# Substitutions in an antibody Fv against a DUF211 domain-containing protein

The target, a DUF211 domain-containing protein: MVNQLIHIKRMVIDALKPRETTILDLSKALCLIKGVDEVETTVTEVDVKTETIKLIIKGRDINYEDIVKIMQENSAVIRSVDEINVSKASEETDSLE

The starting Fv (chains H: and L:, each numbered sequentially): VH: QVQLQESGPGLVKPSETLSLTCTVSGFSLSSDHIHWVRQAPGKGLEWLGVIFANGSALYNTPFTSRLTISVDTSKNQFSLKLSSVTAADTAVYYCARFDVFDSNHWGQGTLVTVSS VL: EIVLTQSPDFQSVTPKEKVTITCRASQSVFSVVHWYQQKPDQSPKLLIKHADELQSGIPSRFSGSGSGTDFTLTINSLEAEDAATYYCQQLFVAPYTFGQGTKLEIK

Predicted complex (target, then binder):
Amino acid sequence: MVNQLIHIKRMVIDALKPRETTILDLSKALCLIKGVDEVETTVTEVDVKTETIKLIIKGRDINYEDIVKIMQENSAVIRSVDEINVSKASEETDSLE
Amino acid sequence: QVQLQESGPGLVKPSETLSLTCTVSGFSLSSDHIHWVRQAPGKGLEWLGVIFANGSALYNTPFTSRLTISVDTSKNQFSLKLSSVTAADTAVYYCARFDVFDSNHWGQGTLVTVSS
Amino acid sequence: EIVLTQSPDFQSVTPKEKVTITCRASQSVFSVVHWYQQKPDQSPKLLIKHADELQSGIPSRFSGSGSGTDFTLTINSLEAEDAATYYCQQLFVAPYTFGQGTKLEIK
Repeated sequence: MVNQLIHIKRMVIDALKPRETTILDLSKALCLIKGVDEVETTVTEVDVKTETIKLIIKGRDINYEDIVKIMQENSAVIRSVDEINVSKASEETDSLE
Repeated sequence: QVQLQESGPGLVKPSETLSLTCTVSGFSLSSDHIHWVRQAPGKGLEWLGVIFANGSALYNTPFTSRLTISVDTSKNQFSLKLSSVTAADTAVYYCARFDVFDSNHWGQGTLVTVSS
Repeated sequence: EIVLTQSPDFQSVTPKEKVTITCRASQSVFSVVHWYQQKPDQSPKLLIKHADELQSGIPSRFSGSGSGTDFTLTINSLEAEDAATYYCQQLFVAPYTFGQGTKLEIK
């Protein structure tokens, strides 16, 4: 029996962060998440209290709950998920066909 | 052991500023945050904004021009100021600690009435 | 912002019956939905976190399910003490919106 799992390979996220949270620190924290391989972060708007950022997160099996958790720990808030790329994958231990 | 307590005046005149304080205990502020939510009499819950221990705040869009949320971590106190109030701002105001995975604690709420 | 629409707005229910309350999100929130119970003059009380995780101290007659856009709170055998207003909330993206509420009354 082959288990078919749907894995998130890429997400594009619009988010707000406080000005004092650097995109370097946030990007490093996100990139350390298991299943994430690459993070690209762009500041798209600067306001008195906050910055709007675009996150492009790529990986093998991105867990959205881990993204939410790391964002919260770094005082950042997701406003929208603008793009998602998913693909089928089989777990290596369960791929017997 | 987690406690949140709202306090402030029960009555505010139109056009003035509503000021509330939330005193918290029983958890570490270093990686946590406090939300403000209000509920007009007989109505549903409305999320106002969130503040992090480092003083950064994010506001619900309708309130960005009138609402200020702040923190004094040395006193474990969070504050809400809402300027230019009208009768539509009459509500029970809650401070709350909630996230996706672990925390969910609400204060008892404090009623603020906006009236002449 | 993500709009959460609950159904029904109001229901009068006989004790011991099964009650189903739905919450529909205007776009996917994955499973990042909480359910609250609120009785008159009280703060909201968390029943279910993350769509289906029953909170400690909440009776097992309560359960939650769903993902994506459609979520359900179920009370399998209604008790008189369950008369309250119920809210769903999404915590996936700000603003962290609530449903409009579902009021349950006992017949």

All structures and binding outcomes here were computed by a predictive model, not measured.

## Round 1

The substitutions were H:phenylalanine 52 to proline and H:serine 56 to alanine. H:Phe52 had rested against target Ser75 and Val77, while H:Ser56 had touched target Pro18 and hydrogen-bonded to Glu20. Computed binding went down sharply, and no reliable pose emerged. Proline may have distorted the loop, but neither change was tested alone.

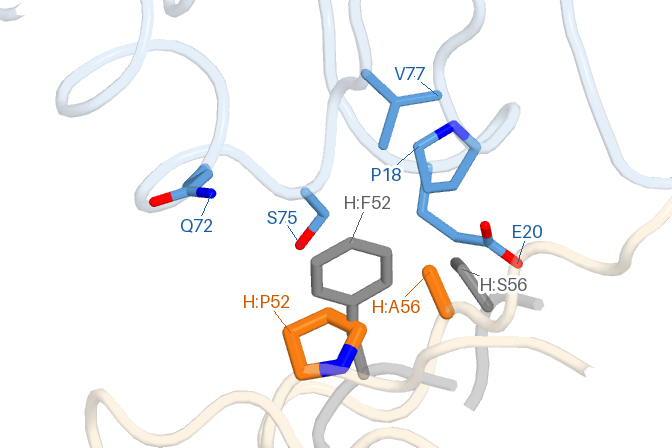
H:Phe52 to proline and H:Ser56 to alanine (old side chains gray, new orange), with target Pro18, Glu20, Ser75 and Val77 (blue). Throughout, dashed lines are the polar contacts of just the one model drawn; the text goes by what most predictions agree on, which may be fewer bonds.

## Round 2

H:phenylalanine 52 to isoleucine and H:serine 56 to glycine came with H:aspartate 99 to asparagine and L:valine 93 to leucine. H:Asp99 had grazed target Gln72, and L:Val93 had contacted target Ile78 and Arg79. The variant came out behind the start in the prediction, its placement too uncertain to show why.

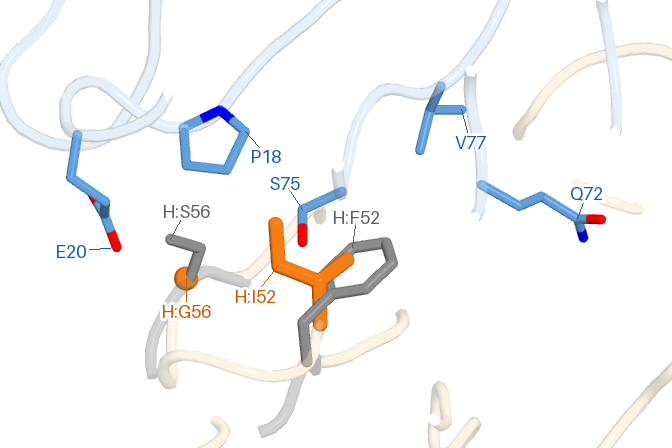
H:Phe52 to isoleucine and H:Ser56 to glycine, overlaid on the earlier pose near target Pro18, Glu20 and Val77.

## Round 3

H:leucine 58 to glutamate replaced a side chain lying against target Leu16 and Val77, and H:phenylalanine 101 to alanine removed a ring beside target Glu65 and Lys69. Computed binding went down. Without a dependable pose, lost hydrophobic contact was only a plausible explanation.

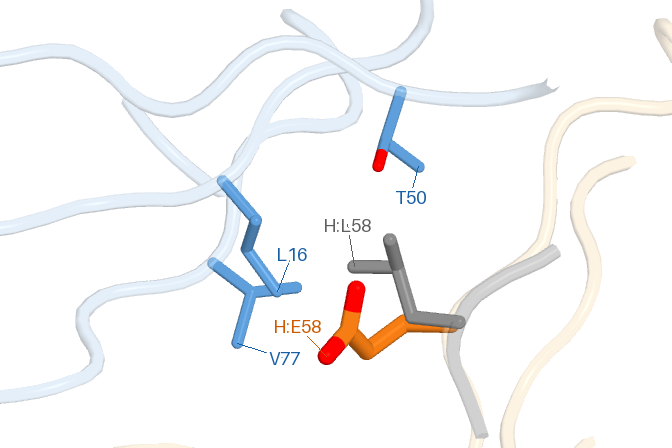
H:Leu58 to glutamate, overlaid on the earlier pose near target Leu16 and Val77.

## Round 4

This round combined H:serine 56 to asparagine, H:aspartate 99 to asparagine, L:histidine 50 to asparagine and L:valine 93 to serine. Their old target partners included Glu20, Gln72, Glu65 and Ile78, respectively. The prediction put the variant far behind and gave no trustworthy contacts to explain it.

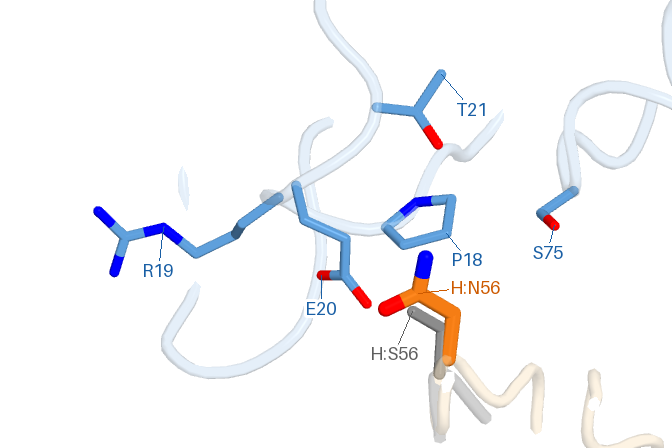
H:Ser56 to asparagine, overlaid on the earlier pose near target Pro18 and Glu20.

## Round 5

H:tyrosine 59 to phenylalanine accompanied L:phenylalanine 30 to tyrosine. H:Tyr59 had no consistent partner, whereas L:Phe30 had nestled against target Ile8, Tyr64 and Ile84. Computed binding went down, and the pose was unresolved. A hydroxyl may have suited that greasy patch poorly.

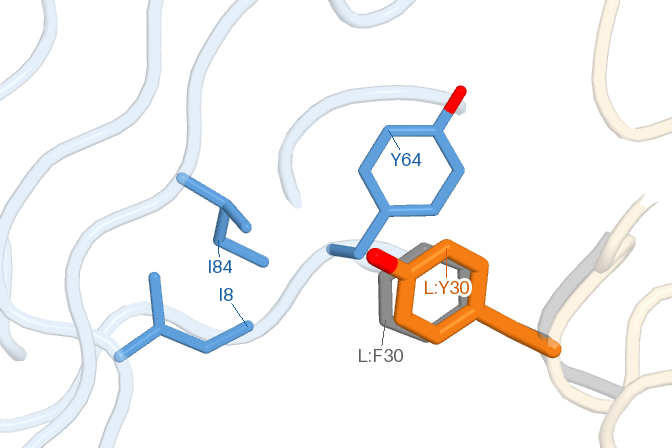
L:Phe30 to tyrosine, with target Ile8, Tyr64 and Ile84.

## Round 6

H:phenylalanine 52 to leucine and H:leucine 58 to alanine shrank side chains that had both touched target Val77. The pair came out far behind in the prediction, with no settled pose. Trimming both may have removed too much nonpolar surface.

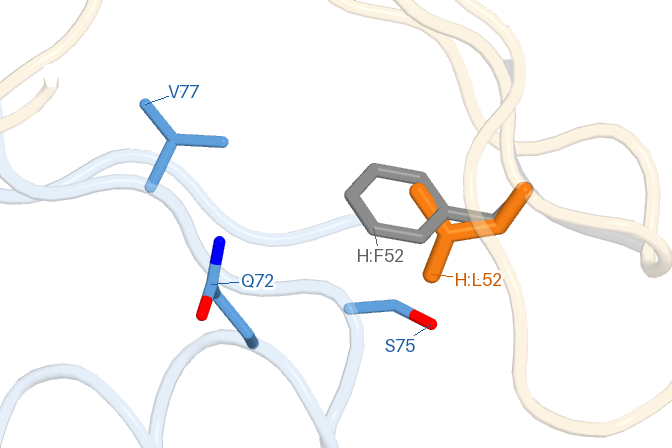
H:Phe52 to leucine, overlaid on the earlier pose near target Ser75 and Val77.

## Round 7

Next were H:tyrosine 59 to serine, at a position without steady target contact, and L:valine 93 to leucine, beside target Ile78 and Arg79. Computed binding went down steeply, leaving the start as the best design so far. The modelled complex was too uncertain to reveal a cause.

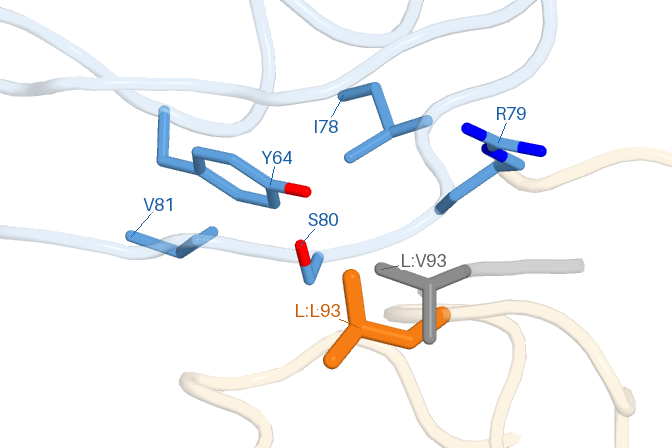
L:Val93 to leucine, with target Ile78, Arg79 and Ser80.

## Round 8

H:serine 56 to glycine removed the hydroxyl bonded to target Glu20. L:alanine 94 to valine enlarged a residue whose backbone had hydrogen-bonded to that of target Ile78. This variant came out far ahead in the prediction, and both substitutions were carried forward.

L:Val94 kept the backbone bond and added packing against target Val77 and Arg79, while H:Gly56 only brushed target Lys49 and Thr50. Elsewhere, H:His33 gained a hydrogen bond to target Ser75, and L:His50 lost one to target Glu65. Valine favors an extended backbone and probably fitted this target strand well, though glycine may also have contributed.

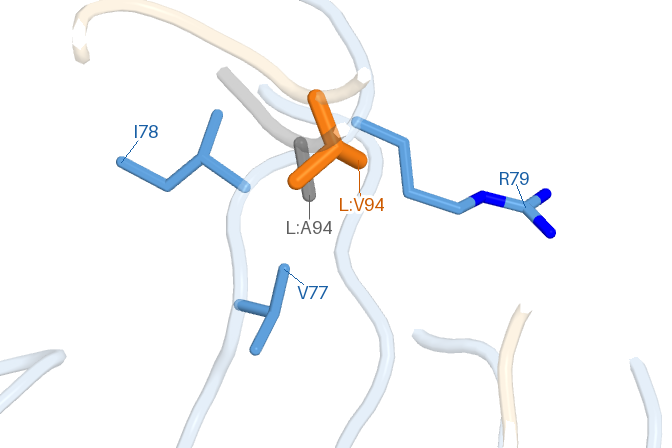
L:Ala94 to valine, with target Val77, Ile78 and Arg79.

## Round 9

H:glycine 55 to glutamine and H:glycine 56 to aspartate, both near target Lys49, joined H:aspartate 99 to alanine and L:phenylalanine 30 to valine. H:Asp99 had by then bonded to target Gln72, and L:Phe30 still covered its hydrophobic patch. Computed binding fell far below the best design so far. No credible pose remained, so lost packing, the missing bond and a stiffer loop were all possible causes.

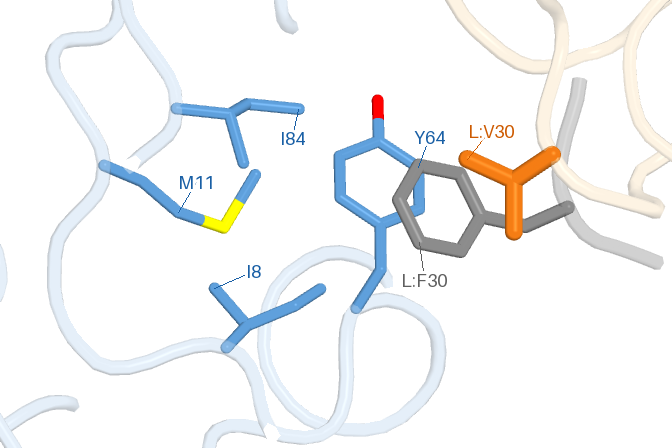
L:Phe30 to valine, with target Ile8, Met11, Tyr64 and Ile84.

## Round 10

The substitutions were H:histidine 33 to asparagine, H:phenylalanine 52 to leucine, H:asparagine 54 to glycine and L:phenylalanine 92 to alanine. On the target, H:His33 had bonded to the Ser75 backbone, and H:Asn54 to Glu20 and Lys49. H:Phe52 had covered Leu16 through Pro18, Thr50 and Val77, and L:Phe92 had touched Tyr64 and Val81. Computed binding went up, and all four were kept.

H:Asn33 and the H:Ala53 backbone now hydrogen-bonded to target Ser75. H:Leu52 retained most of the ring's contacts, while H:Gly54 gave up the asparagine's bonds. L:Ala92 kept a backbone bond to target Tyr64, and L:Phe30 reached target Met11. Smaller side chains may have let the loops settle closer, but none could be credited individually.

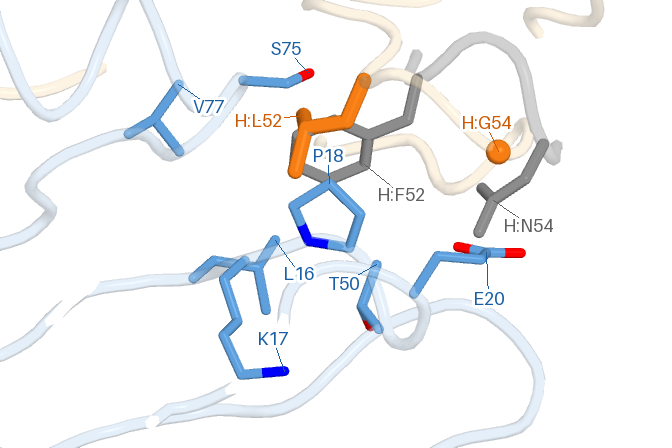
H:Phe52 to leucine and H:Asn54 to glycine, with target Leu16, Pro18, Glu20 and Val77.

## Round 11

H:serine 31 to threonine and L:leucine 91 to glycine altered marginal contacts, the former with target Gln72, Glu73 and Ser75, the latter with Val68. The variant came out about level in the prediction and was not kept. The H:Thr31 backbone bonded to target Ser75 as H:Asn33 and H:Ala53 lost their bonds to it, perhaps an even trade.

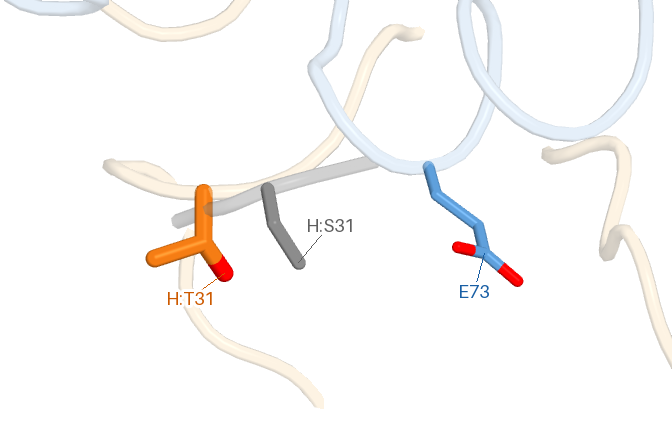
H:Ser31 to threonine, with target Glu73.

## Round 12

H:aspartate 102 to glutamate was paired with L:valine 93 to glutamate. The aspartate had skimmed target Lys69, and the valine had lain along target Ile78 through Ser80. Computed binding hardly moved, and neither was adopted. H:Glu102 stayed peripheral, and L:Glu93 still contacted Ile78 and Arg79, suggesting that its carbon stem could stand in for valine.

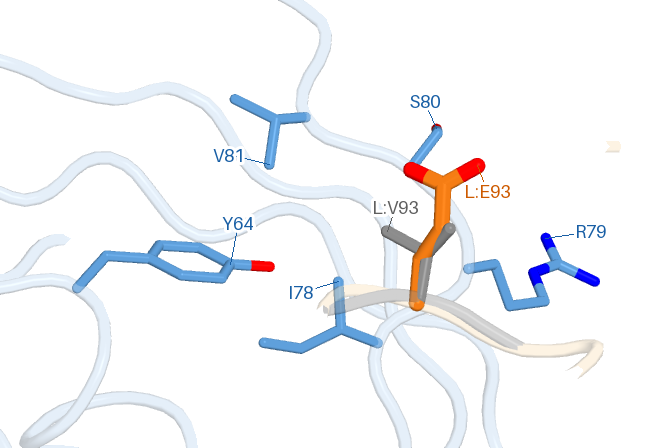
L:Val93 to glutamate, with target Ile78, Arg79 and Ser80.

## Round 13

H:alanine 53 to leucine, H:aspartate 102 to tyrosine, L:leucine 91 to tyrosine and L:valine 93 to tyrosine enlarged residues beside target Ser75, Lys69, Val68 and Ile78, respectively. The set came out behind in the prediction. H:Leu53 reached target Pro18 and L:Tyr91 pressed against Val68, but L:Tyr93 exchanged Ile78 for Val81, and H:Leu52, H:Val100 and H:Phe101 each lost packing. The added bulk may have displaced neighboring loops.

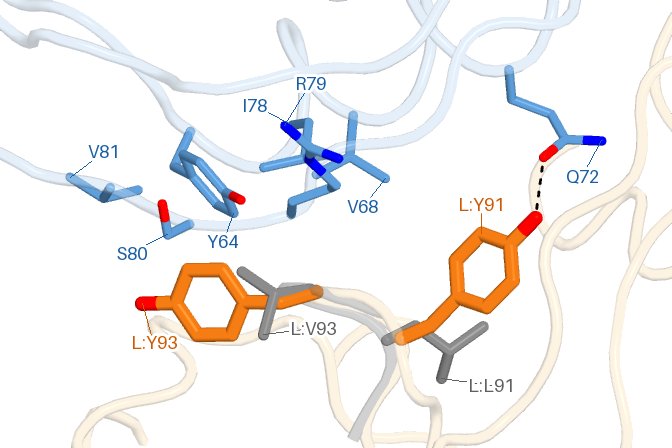
L:Val93 and L:Leu91 to tyrosine, with target Val68, Arg79 and Val81.

## Round 14

L:serine 31 to asparagine came with L:valine 94 to aspartate. The serine had held target Glu65 through backbone and side chain, and the valine had leaned on target Val77 and Arg79. Computed binding went down. L:Asn31 kept only a side-chain bond. L:Asp94 retained the backbone bond to target Ile78 but lost Arg79, forming no salt bridge. Placing charge against nonpolar Val77 may also have been costly.

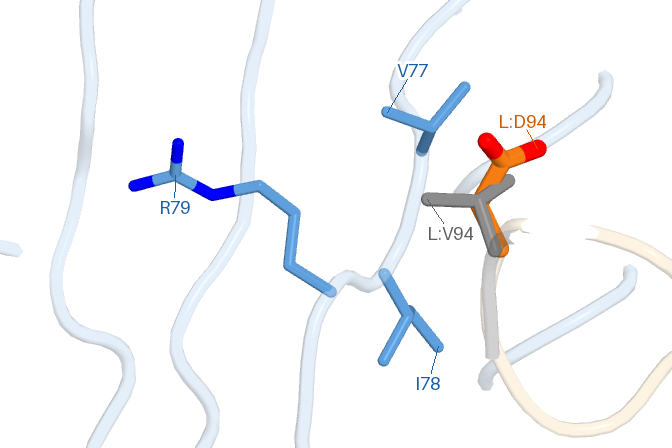
L:Val94 to aspartate, with target Val77, Ile78 and Arg79.

## Round 15

This round introduced H:alanine 53 to lysine, H:glycine 54 to aspartate, H:leucine 58 to glutamate and L:phenylalanine 30 to glutamate. Their old target partners included Ser75, Glu20 (faintly), Leu16 and the patch around Ile8, respectively. The variant finished far behind in the prediction.

H:Glu58 formed a salt bridge with target Arg79 but left Leu16. H:Asp54 sat near target Glu20, and L:Glu30 abandoned most of the patch to lie beside target Glu65. Charge repulsion and lost hydrophobic packing probably outweighed the bridge.

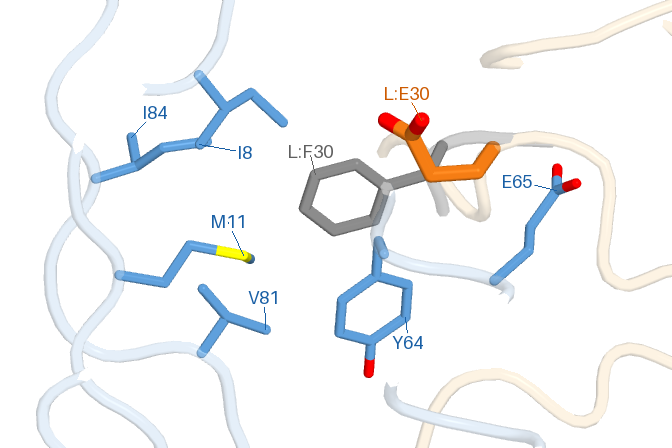
L:Phe30 to glutamate, with target Ile8, Tyr64, Glu65 and Ile84.

## Round 16

H:alanine 53 to valine and H:aspartate 102 to tyrosine replaced a residue backbone-bonded to target Ser75 and another grazing target Lys69. Computed binding was essentially unchanged, and neither was kept. H:Tyr102 lay against Lys69 and bonded to target Glu73, while H:Val53 touched Ser75 without the bond. Gains and losses may have cancelled.

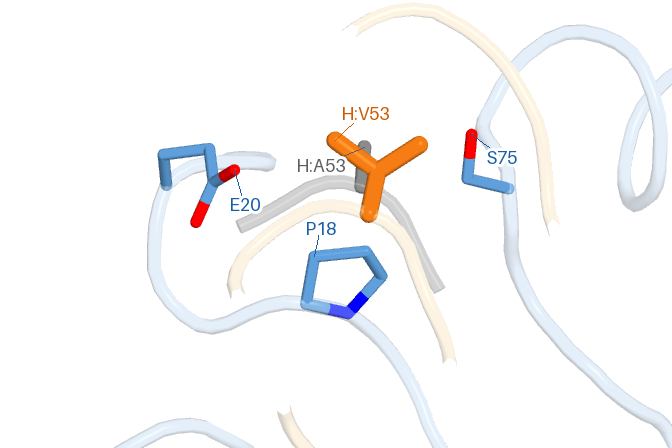
H:Ala53 to valine, with target Pro18, Glu20 and Ser75.

## What the predictions favor

The best design overall combined the substitutions of rounds 8 and 10 and came out far ahead of the start in the prediction: VH: QVQLQESGPGLVKPSETLSLTCTVSGFSLSSDNIHWVRQAPGKGLEWLGVILAGGGALYNTPFTSRLTISVDTSKNQFSLKLSSVTAADTAVYYCARFDVFDSNHWGQGTLVTVSS VL: EIVLTQSPDFQSVTPKEKVTITCRASQSVFSVVHWYQQKPDQSPKLLIKHADELQSGIPSRFSGSGSGTDFTLTINSLEAEDAATYYCQQLAVVPYTFGQGTKLEIK

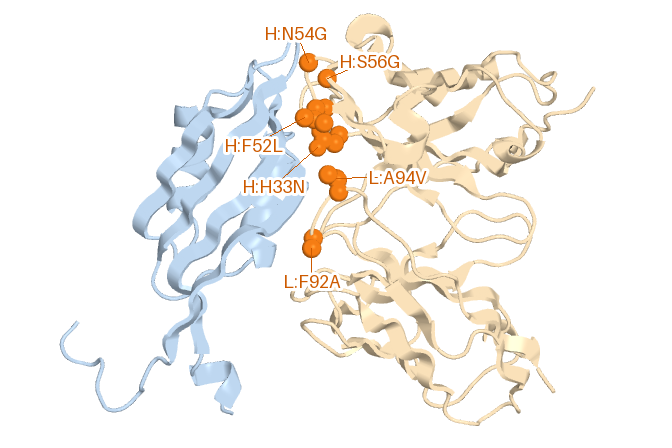
The final complex, with the target pale blue, the binder pale orange and side chains that differ from the start as orange spheres.

The predictions favor hydrophobic cover in two places: L:Phe30 over target Ile8, Met11, Tyr64, Val81 and Ile84, and H:Leu52 with H:Leu58 around target Leu16. They also favor a compact nonpolar residue, L:Val94, against target Val77 and Arg79, with its backbone paired to Ile78.

Small or polar residues supply further modelled hydrogen bonds: H:Asn33 and H:Ala53 to target Ser75, L:Ser31 to Glu65, and L:Ala92 to Tyr64. H:Val100 and H:Phe101 lay nonpolar side chains along the target helix, while the peripheral H:Asp102 appears replaceable.

Judging from grouped substitutions, the predictions disfavor acidic residues facing target Glu20, Glu65 or Val77, replacing L:Phe30, and enlarging several loop residues at once. Context matters too, since H:Gly56 and H:Leu52 each appeared in a variant with lower computed binding before entering the best design.